# Nanobody substitutions against a transglutaminase-like protein

The target is a transglutaminase-like domain-containing protein from the Patescibacteria group.

Target sequence: MNKYLQFGKYTKNCPQWLLDKVRNIKKSDSQKEYILKILEAIREEFNPEKYRTTYTNDFKKSRFISVKDVLAKRQRSCGSRATVVASVLRNLGIPTKLIHGFYIKDNPNMKHAWNEVFMKNKWVPFDSTRKDFKIGKYHIKKEAWVDWGDLEKVYKK

Starting nanobody sequence: EVQLVESGGGLVQAGDSLRLSCTASGRTSGIVLTAWFRQAPGKEREFVSVIYLFAGITDYADSVRGRFSISADSAKNTVYLQMNSLKPEDTAVYYCAVLVGLGGRNVRRPEAYDHWGQGTQVTVSS

Computed backbone of the complex, before any changes:
């Protein structure tokens, strides 16, 4: 439980400007609605109609990049979005997992990343790469991580 | 800004219970956690307990685990420390403190905290 409030190599040092943006979002009676407002505020920073963004589908480039560098490059990828979400929510005292798994709709070997957020005594999944943030039948969870730096340590090749 | 007022301290006998309150006012919407610290005469300020307000997750110093219980009433902007089975060693000034962002800080260290109350005295006689 408490370990998903900790910061590691890639989740530490979230830029203050983003933290300031999200802390002004008013809490609501619905924890889910509050989280969705935060997730939408983060997504807007990667809107290619508003900003110059970058993209990667490379496993290493998606995950082994700091939250600071993700935001500086506005890098759109499943792993980097999961990193920003975890960094922001943990700064707000909200336990948040990094999830490694697959999205198997078109390619059964397509690696994917998302988050689980602790609310109402449950872990609730969110995928920032999807319009409605929902996971579905094609999401296959494999493992939860505190920080991609822990995955990096066991990663071979 | 954020102002914190502790209350509920006093003189009690060993084995008694006491409930401390920490009420926040001002710009409270940004508070992510509240902690209790205590300082006995001649000693450094030490961690007692913390509550993370969104999820209600709690943690305790080993010296008070099982005897003290921290809780929150968000409608009143108040955090409580229920202290049971008090010992003379619990005698101290008790302070509440808050954070508006974790930032990788060690929440058990006093240096991590943005805002502090003025303290309330708890004295436990044998």
């Amino acid at each position: 439980m408490n370990k998903y409030l900790q910061f590691g190599k890639y989740t530490k040092n979230c830029p203050q400007w983003l933290l300031d943006k999200v802390r002004n979002i008013k809490k609501s009676d619905s924890q889910k609605e509050y989280i969705l407002k935060i997730l939408e505020a983060i997504r807007e920073e990667f809107n290619p109609e508003k900003y110059r963004t970058t993209y990667t589908n490379d496993f290493k480039k998606s995950r082994f990049i700091s939250v600071k560098d993700v935001l500086a490059k506005r890098q759109r990828s499943c792993g980097s979005r999961a990193t920003v979400v975890a960094s922001v929510l943990r700064n707000l005292g909200i336990p948040t997992k990094l999830i490694h798994g697959f999205y198997i709709k078109d390619n059964p070997n397509m690696k994917h990343a998302w988050n689980e957020v602790f609310m109402k005594n449950k872990w609730v999944p969110f995928d920032s790469t999807r319009k409605d943030f929902k996971i579905g039948k094609y999401h296959i969870k494999k493992e939860a991580w505190v920080d991609w730096g822990d995955l990096e340590k066991v990663y071979k090749k | 800004e954020v102002q914190l007022v502790e209350s509920g301290g006093g003189l009690v006998q060993a084995g008694d219970s006491l409930r401390l309150s920490c009420t926040a006012s001002g710009r409270t919407s940004g508070i992510v956690l509240t902690a209790w610290f205590r300082q006995a005469p001649g000693k450094e300020r030490e961690f007692v307990s913390v509550i993370y307000l969104f999820a209600g997750i709690t943690d305790y110093a080993d010296s008070v685990r099982g005897r003290f219980s921290i809780s929150a009433d968000s409608a009143k902007n108040t955090v409580y420390l229920q202290m049971n089975s008090l010992k003379p060693e619990d005698t101290a000034v008790y302070y509440c403190a808050v954070l508006v962002g974790l930032g990788g800080r060690n929440v058990r260290r006093p240096e991590a905290y943005d805002h502090w109350g003025q303290g309330t005295q708890v004295t436990v006689s044998s």

All structures and outcomes here come from computation rather than measurement.

## Phe54Leu/Gly101Ser

With each chain numbered sequentially, binder Phe54 lies in CDR2. It packs against target Gln31, Tyr34, Ile35, Ile94 and Met119, and its backbone hydrogen-bonds to Gln31. Binder Gly101, in CDR3, only grazes target Asn91.

The variant ranks lower, so the starting sequence remains the working design. Leu54 keeps the backbone bond but packs only against Ile94, while Ser101 hydrogen-bonds to target Arg23 and Asn91. The lost packing may outweigh the new bonds, although this variant cannot separate the substitutions.

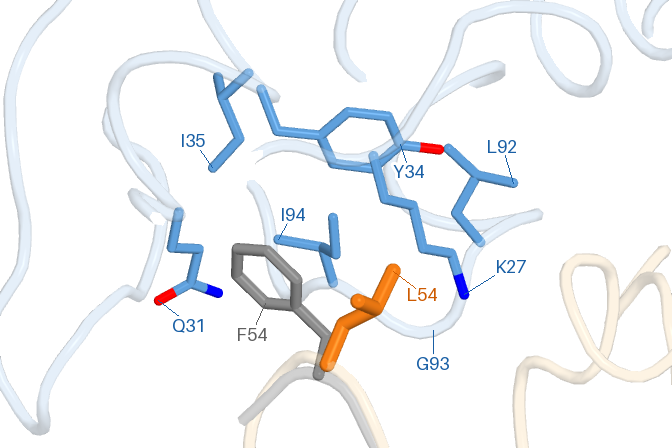
Phe54Leu, with the old side chain in gray, the new one in orange, and target residues including Gln31, Tyr34 and Ile94 in blue. Throughout, dashed lines are the polar contacts of just the one model drawn; the text goes by what most predictions agree on, which may be fewer bonds.

## Asp59Tyr

Binder Asp59, in CDR2, makes marginal contact with target Asn2. With tyrosine here, predicted affinity is lower. Tyr59 rests against target Met1 and hydrogen-bonds to the Asn2 backbone, gains that do not explain the decline.

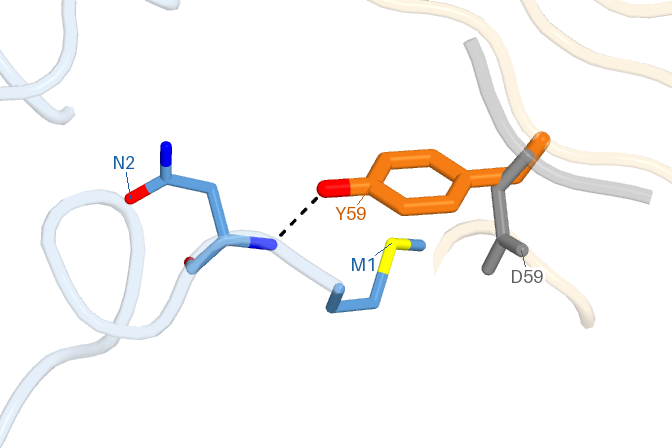
Asp59Tyr beside target Met1 and Asn2.

## Phe54Val

Valine replaces the binder ring that occupies the largely hydrophobic patch around target Tyr34 and Ile94. This variant comes out behind in the prediction. Val54 still touches target Gln31, Tyr34 and Ile94 but misses Ile35 and Met119, and binder Ala55 loses target Phe118. Valine is probably too short to fill the site.

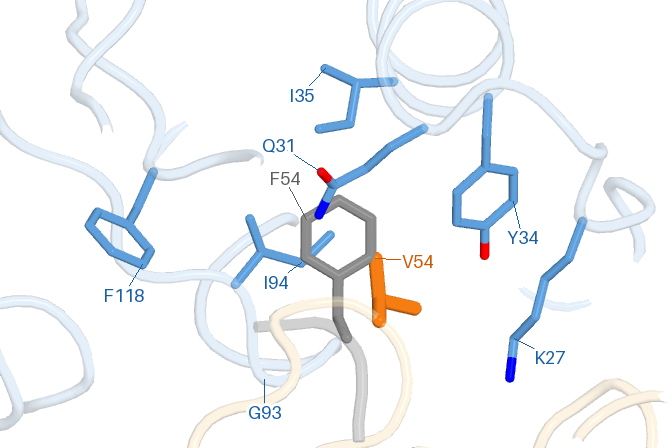
Phe54Val among target Gln31, Tyr34, Ile35 and Ile94.

## Phe54Met/Gly103Ile

The same ring becomes a flexible methionine, while isoleucine replaces binder Gly103, whose backbone links CDR3 to target Asn91 by a hydrogen bond. The pair ranks far lower. No reliable binding arrangement emerges. Losing the ring or restricting the loop could be responsible.

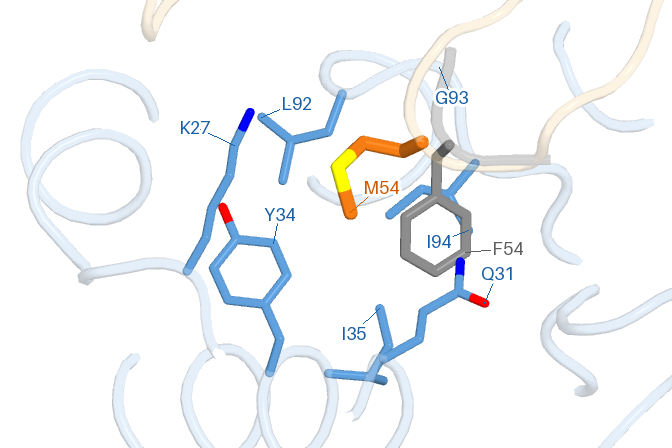
Phe54Met near target Gln31, Tyr34 and Ile94.

## Leu102Trp

In CDR3, binder Leu102 nestles against target Leu5, Phe7, Asn91 and Gly93, and shares a backbone-to-backbone hydrogen bond with Asn91. The tryptophan variant is expected to be a much weaker binder. Trp102 retains only the packing against Asn91, suggesting that the indole is too bulky to sit where leucine does.

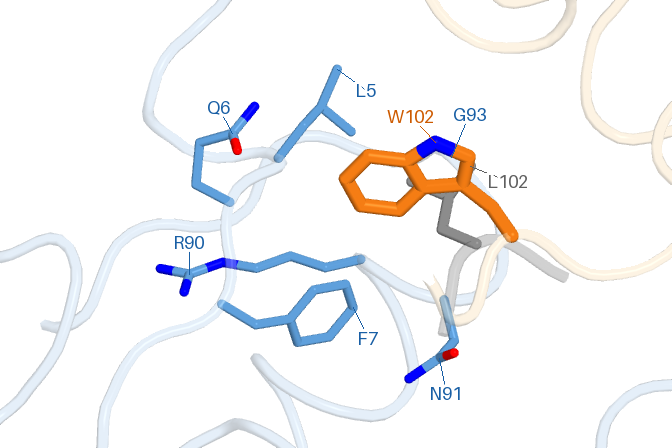
Leu102Trp with target Leu5, Phe7, Asn91 and Gly93.

## Leu102Asn

Asparagine puts a polar group of similar size where binder Leu102 meets target Leu5 and Phe7. It is inferior by the score. Asn102 hydrogen-bonds to the backbones of target Leu5, Arg90 and Asn91, but no longer packs against Leu5 or Gly93, and binder Gly103 loses its bond to Asn91. An amide must shed water to enter an interface, and its bonds may not repay that cost plus the lost packing.

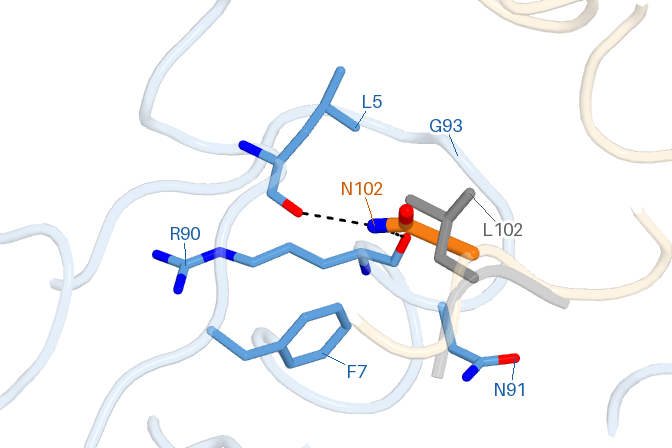
Leu102Asn with target Leu5, Phe7, Arg90 and Asn91.

## Phe54Pro

Binder Phe54 offers both a ring to the hydrophobic patch and a backbone bond to target Gln31. With proline in its place, predicted affinity is far lower. The nanobody cannot be placed with confidence, plausibly because proline removes the aromatic surface and constrains the CDR2 backbone.

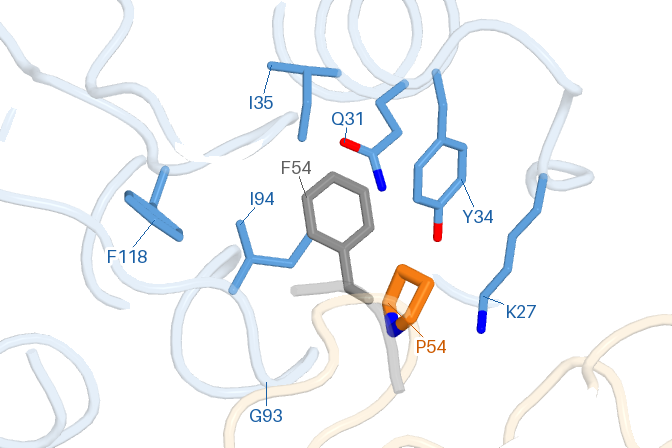
Phe54Pro laid onto the working design's pose, near target Gln31, Tyr34 and Ile94.

## Ile31Val/Asp59Met

Binder Ile31, in CDR1, hydrogen-bonds through its backbone to target Lys27, and binder Asp59 brushes target Asn2. The combined substitutions rank lower. Val31 scarcely reaches Lys27, and Met59 finds no lasting partner. The lost bond may matter, but so may removing Asp59, since tyrosine there also falls behind.

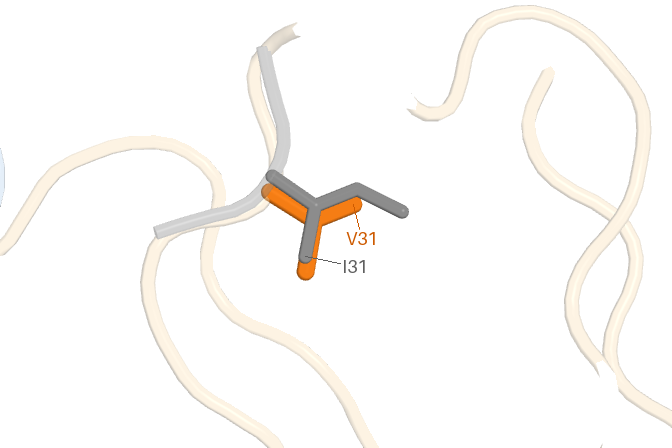
Ile31Val, with no target residue close enough to draw.

## Phe54Leu

Leucine now replaces binder Phe54 on its own, against the patch around target Ile94. The variant comes out behind in the prediction. Leu54 packs against target Tyr34 and Ile94 without reaching Ile35 or Met119, and binder Ala55 again loses target Phe118. Leucine is thus unfavorable even without Gly101Ser, probably because it covers less of the patch.

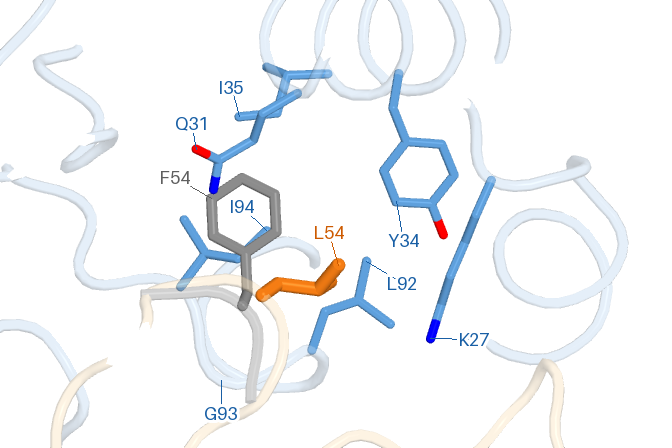
Phe54Leu among target Gln31, Tyr34, Ile35 and Ile94.

## Val32Phe

Binder Val32, in CDR1, rests against target Leu92. Phenylalanine here is far inferior by the score. There is no dependable model of the complex to inspect, but the ring may be too large for the space that valine occupies.

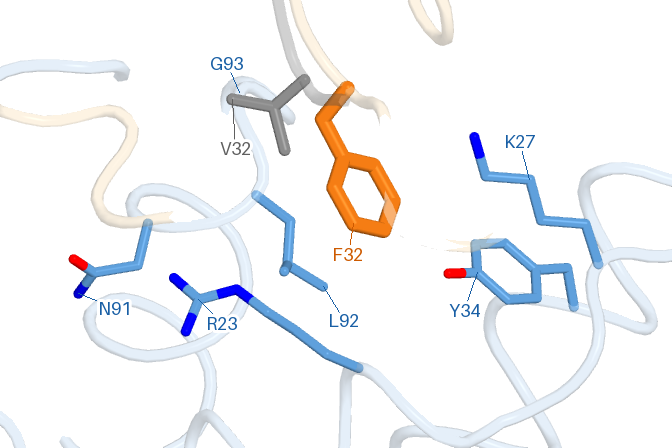
Val32Phe near target Lys27, Tyr34 and Leu92.

## Gly103Arg

Arginine adds a long, charged side chain at binder Gly103, which holds target Asn91 through its backbone. The ranking is about the same, and glycine stays. Arg103 keeps that bond and hydrogen-bonds to target Gln16, but lies near target Arg23. Repulsion between like charges may offset the gain, or the new bond may simply be worth little.

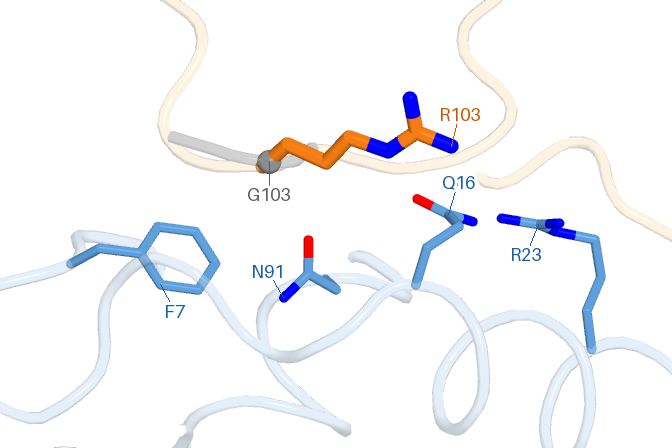
Gly103Arg with target Gln16, Arg23 and Asn91.

## Val100Ala

Binder Val100, in CDR3, lightly touches target Arg23. Alanine leaves predicted affinity essentially unchanged and is not adopted. Ala100 forms a backbone hydrogen bond to Arg23, and the valine side chain appears to contribute little.

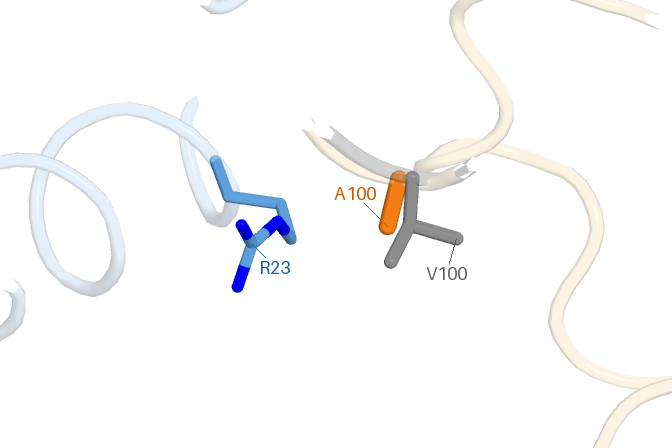
Val100Ala beside target Arg23.

## Phe54Trp

Tryptophan enlarges the binder ring that contacts target Gln31, Tyr34, Ile35, Ile94 and Met119. The variant ranks higher and becomes the working design.

Trp54 keeps this packing except at Met119 and hydrogen-bonds to the backbone of target Phe118. The backbone bond to Gln31 disappears, as do the contacts of binder Ile31 with target Lys27 and binder Ile57 with target Pro95. The indole probably compensates by combining a broad nonpolar face, which leucine and valine lack, with an NH donor, which phenylalanine lacks.

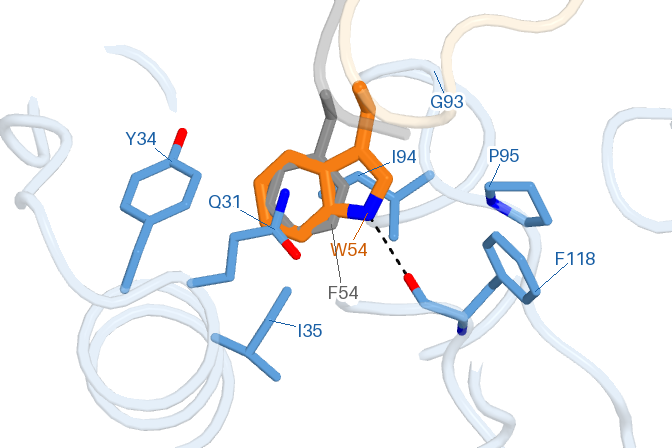
Phe54Trp among target Tyr34, Ile35, Ile94 and Phe118.

## Gly103Arg in the Trp54 background

Binder Gly103 still bonds to target Asn91 in the new working design. Arginine again comes out level in the prediction and is left out. Arg103 hydrogen-bonds to target Gln16 but now gives up Asn91, apparently an even exchange.

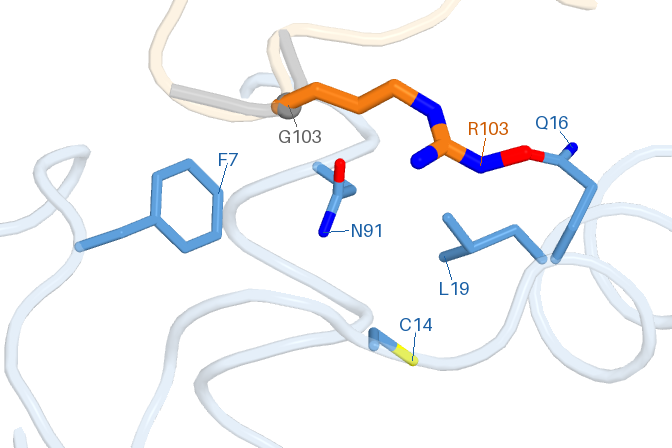
Gly103Arg with target Gln16, Leu19 and Asn91.

## Gly30Arg/Val100Tyr

Binder Gly30, in CDR1, has no persistent target contact, while binder Val100 now has a backbone hydrogen bond to target Arg23. This variant is expected to be a stronger binder, and both substitutions are carried forward.

Arg30 also lacks a steady partner, and Tyr100 keeps the same backbone bond. Nearby, binder Leu102 regains packing against target Phe7. An effect on loop shape is possible, but the contacts give no clear explanation, and neither substitution can be credited alone.

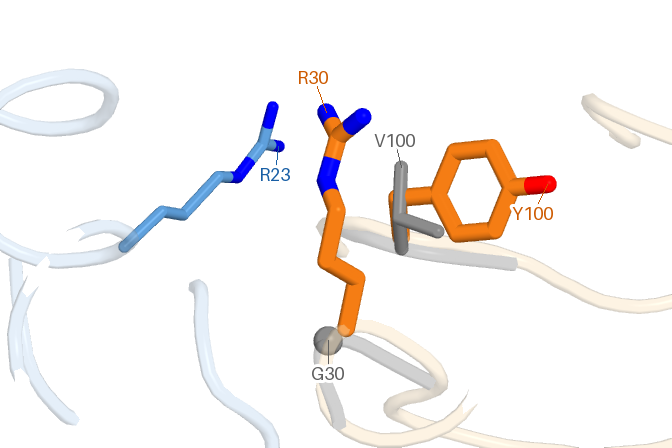
Gly30Arg/Val100Tyr with target Arg23.

## Ser29Asp

In the working design, the backbone of binder Ser29 in CDR1 hydrogen-bonds to target Lys27. Aspartate ranks about equally, so serine remains. Asp29 makes the same bond, consistent with a contact that depends little on the side chain.

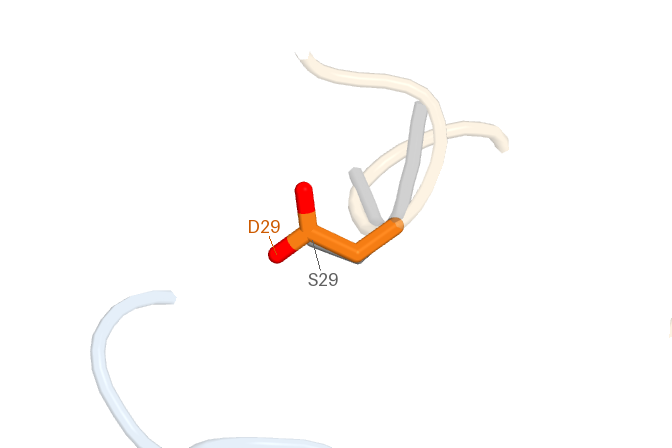
Ser29Asp, with no target residue near enough to show.

## Trp54His/Leu102Asp

Binder Trp54 covers the patch around target Ile94, and binder Leu102 lies against target Leu5, Phe7, Asn91 and Gly93. Replacing both puts the variant far behind in the prediction. Its position on the target is uncertain. A smaller, more polar ring and a charge facing nonpolar residues could each disrupt the interface.

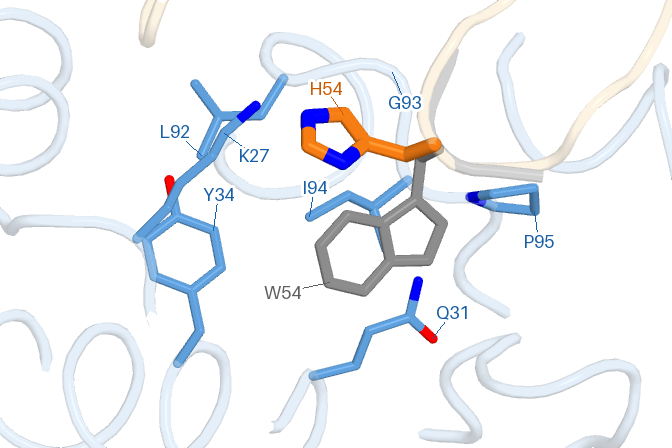
Trp54His laid onto the working design's pose, near target Gln31, Tyr34 and Ile94.

## Gly101Leu

Binder Gly101 has no side chain and only skims target Arg23 and Asn91. Leucine is superior by the score and joins the working design.

Leu101 packs against target Leu19, Arg23 and Asn91, probably filling space that glycine leaves empty. Binder Tyr100 loses its bond to Arg23, while binder Arg30 now hydrogen-bonds to target Asn24 and lies against Arg23 despite their like charges. Some of the benefit may come from this rearrangement.

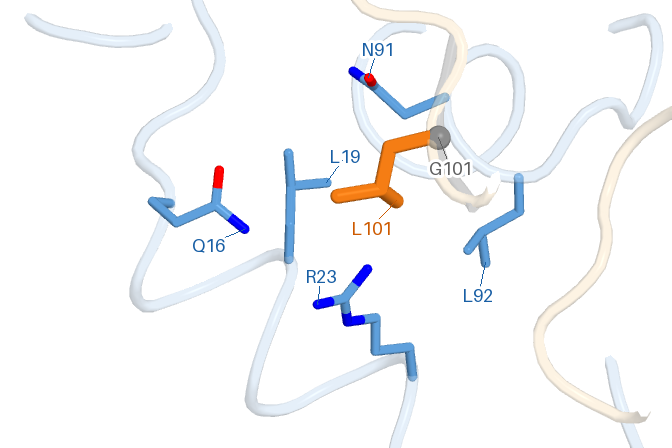
Gly101Leu among target Leu19, Arg23 and Asn91.

## Gly30Arg/Phe54Trp/Val100Tyr/Gly101Leu

The best design overall carries these four substitutions. It ranks far higher than the start, and its interface is predicted with confidence.

Final sequence: EVQLVESGGGLVQAGDSLRLSCTASGRTSRIVLTAWFRQAPGKEREFVSVIYLWAGITDYADSVRGRFSISADSAKNTVYLQMNSLKPEDTAVYYCAVLYLLGGRNVRRPEAYDHWGQGTQVTVSS

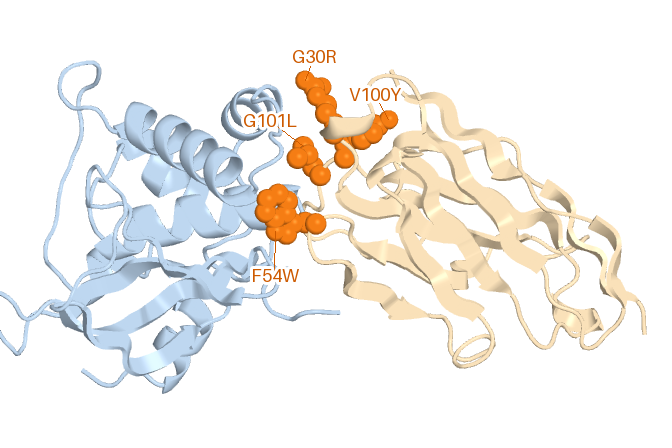
The final complex, with the target in pale blue, the binder in pale orange and the substituted side chains as orange spheres.

## What the predictions favor

Binder positions 54, 101 and 102 carry much of the modelled interface. At 54, the predictions favor a large aromatic side chain against target Tyr34, Ile35 and Ile94, especially tryptophan, which also bonds to the Phe118 backbone. At 101, they favor leucine reaching target Leu19 and Arg23. At 102, leucine suits the surface around target Leu5 and Asn91 better than bulky tryptophan or polar asparagine.

Around this core, the predictions favor keeping binder Val32 compact and Asp59 in place. Binder Arg30 and Tyr100 are supported only as a pair, while Ser29Asp and Gly103Arg make little difference.

The predictions argue against smaller aliphatic residues or proline at 54, large rings at 32 or 102, and giving up well-fitted hydrophobic packing merely to add hydrogen bonds.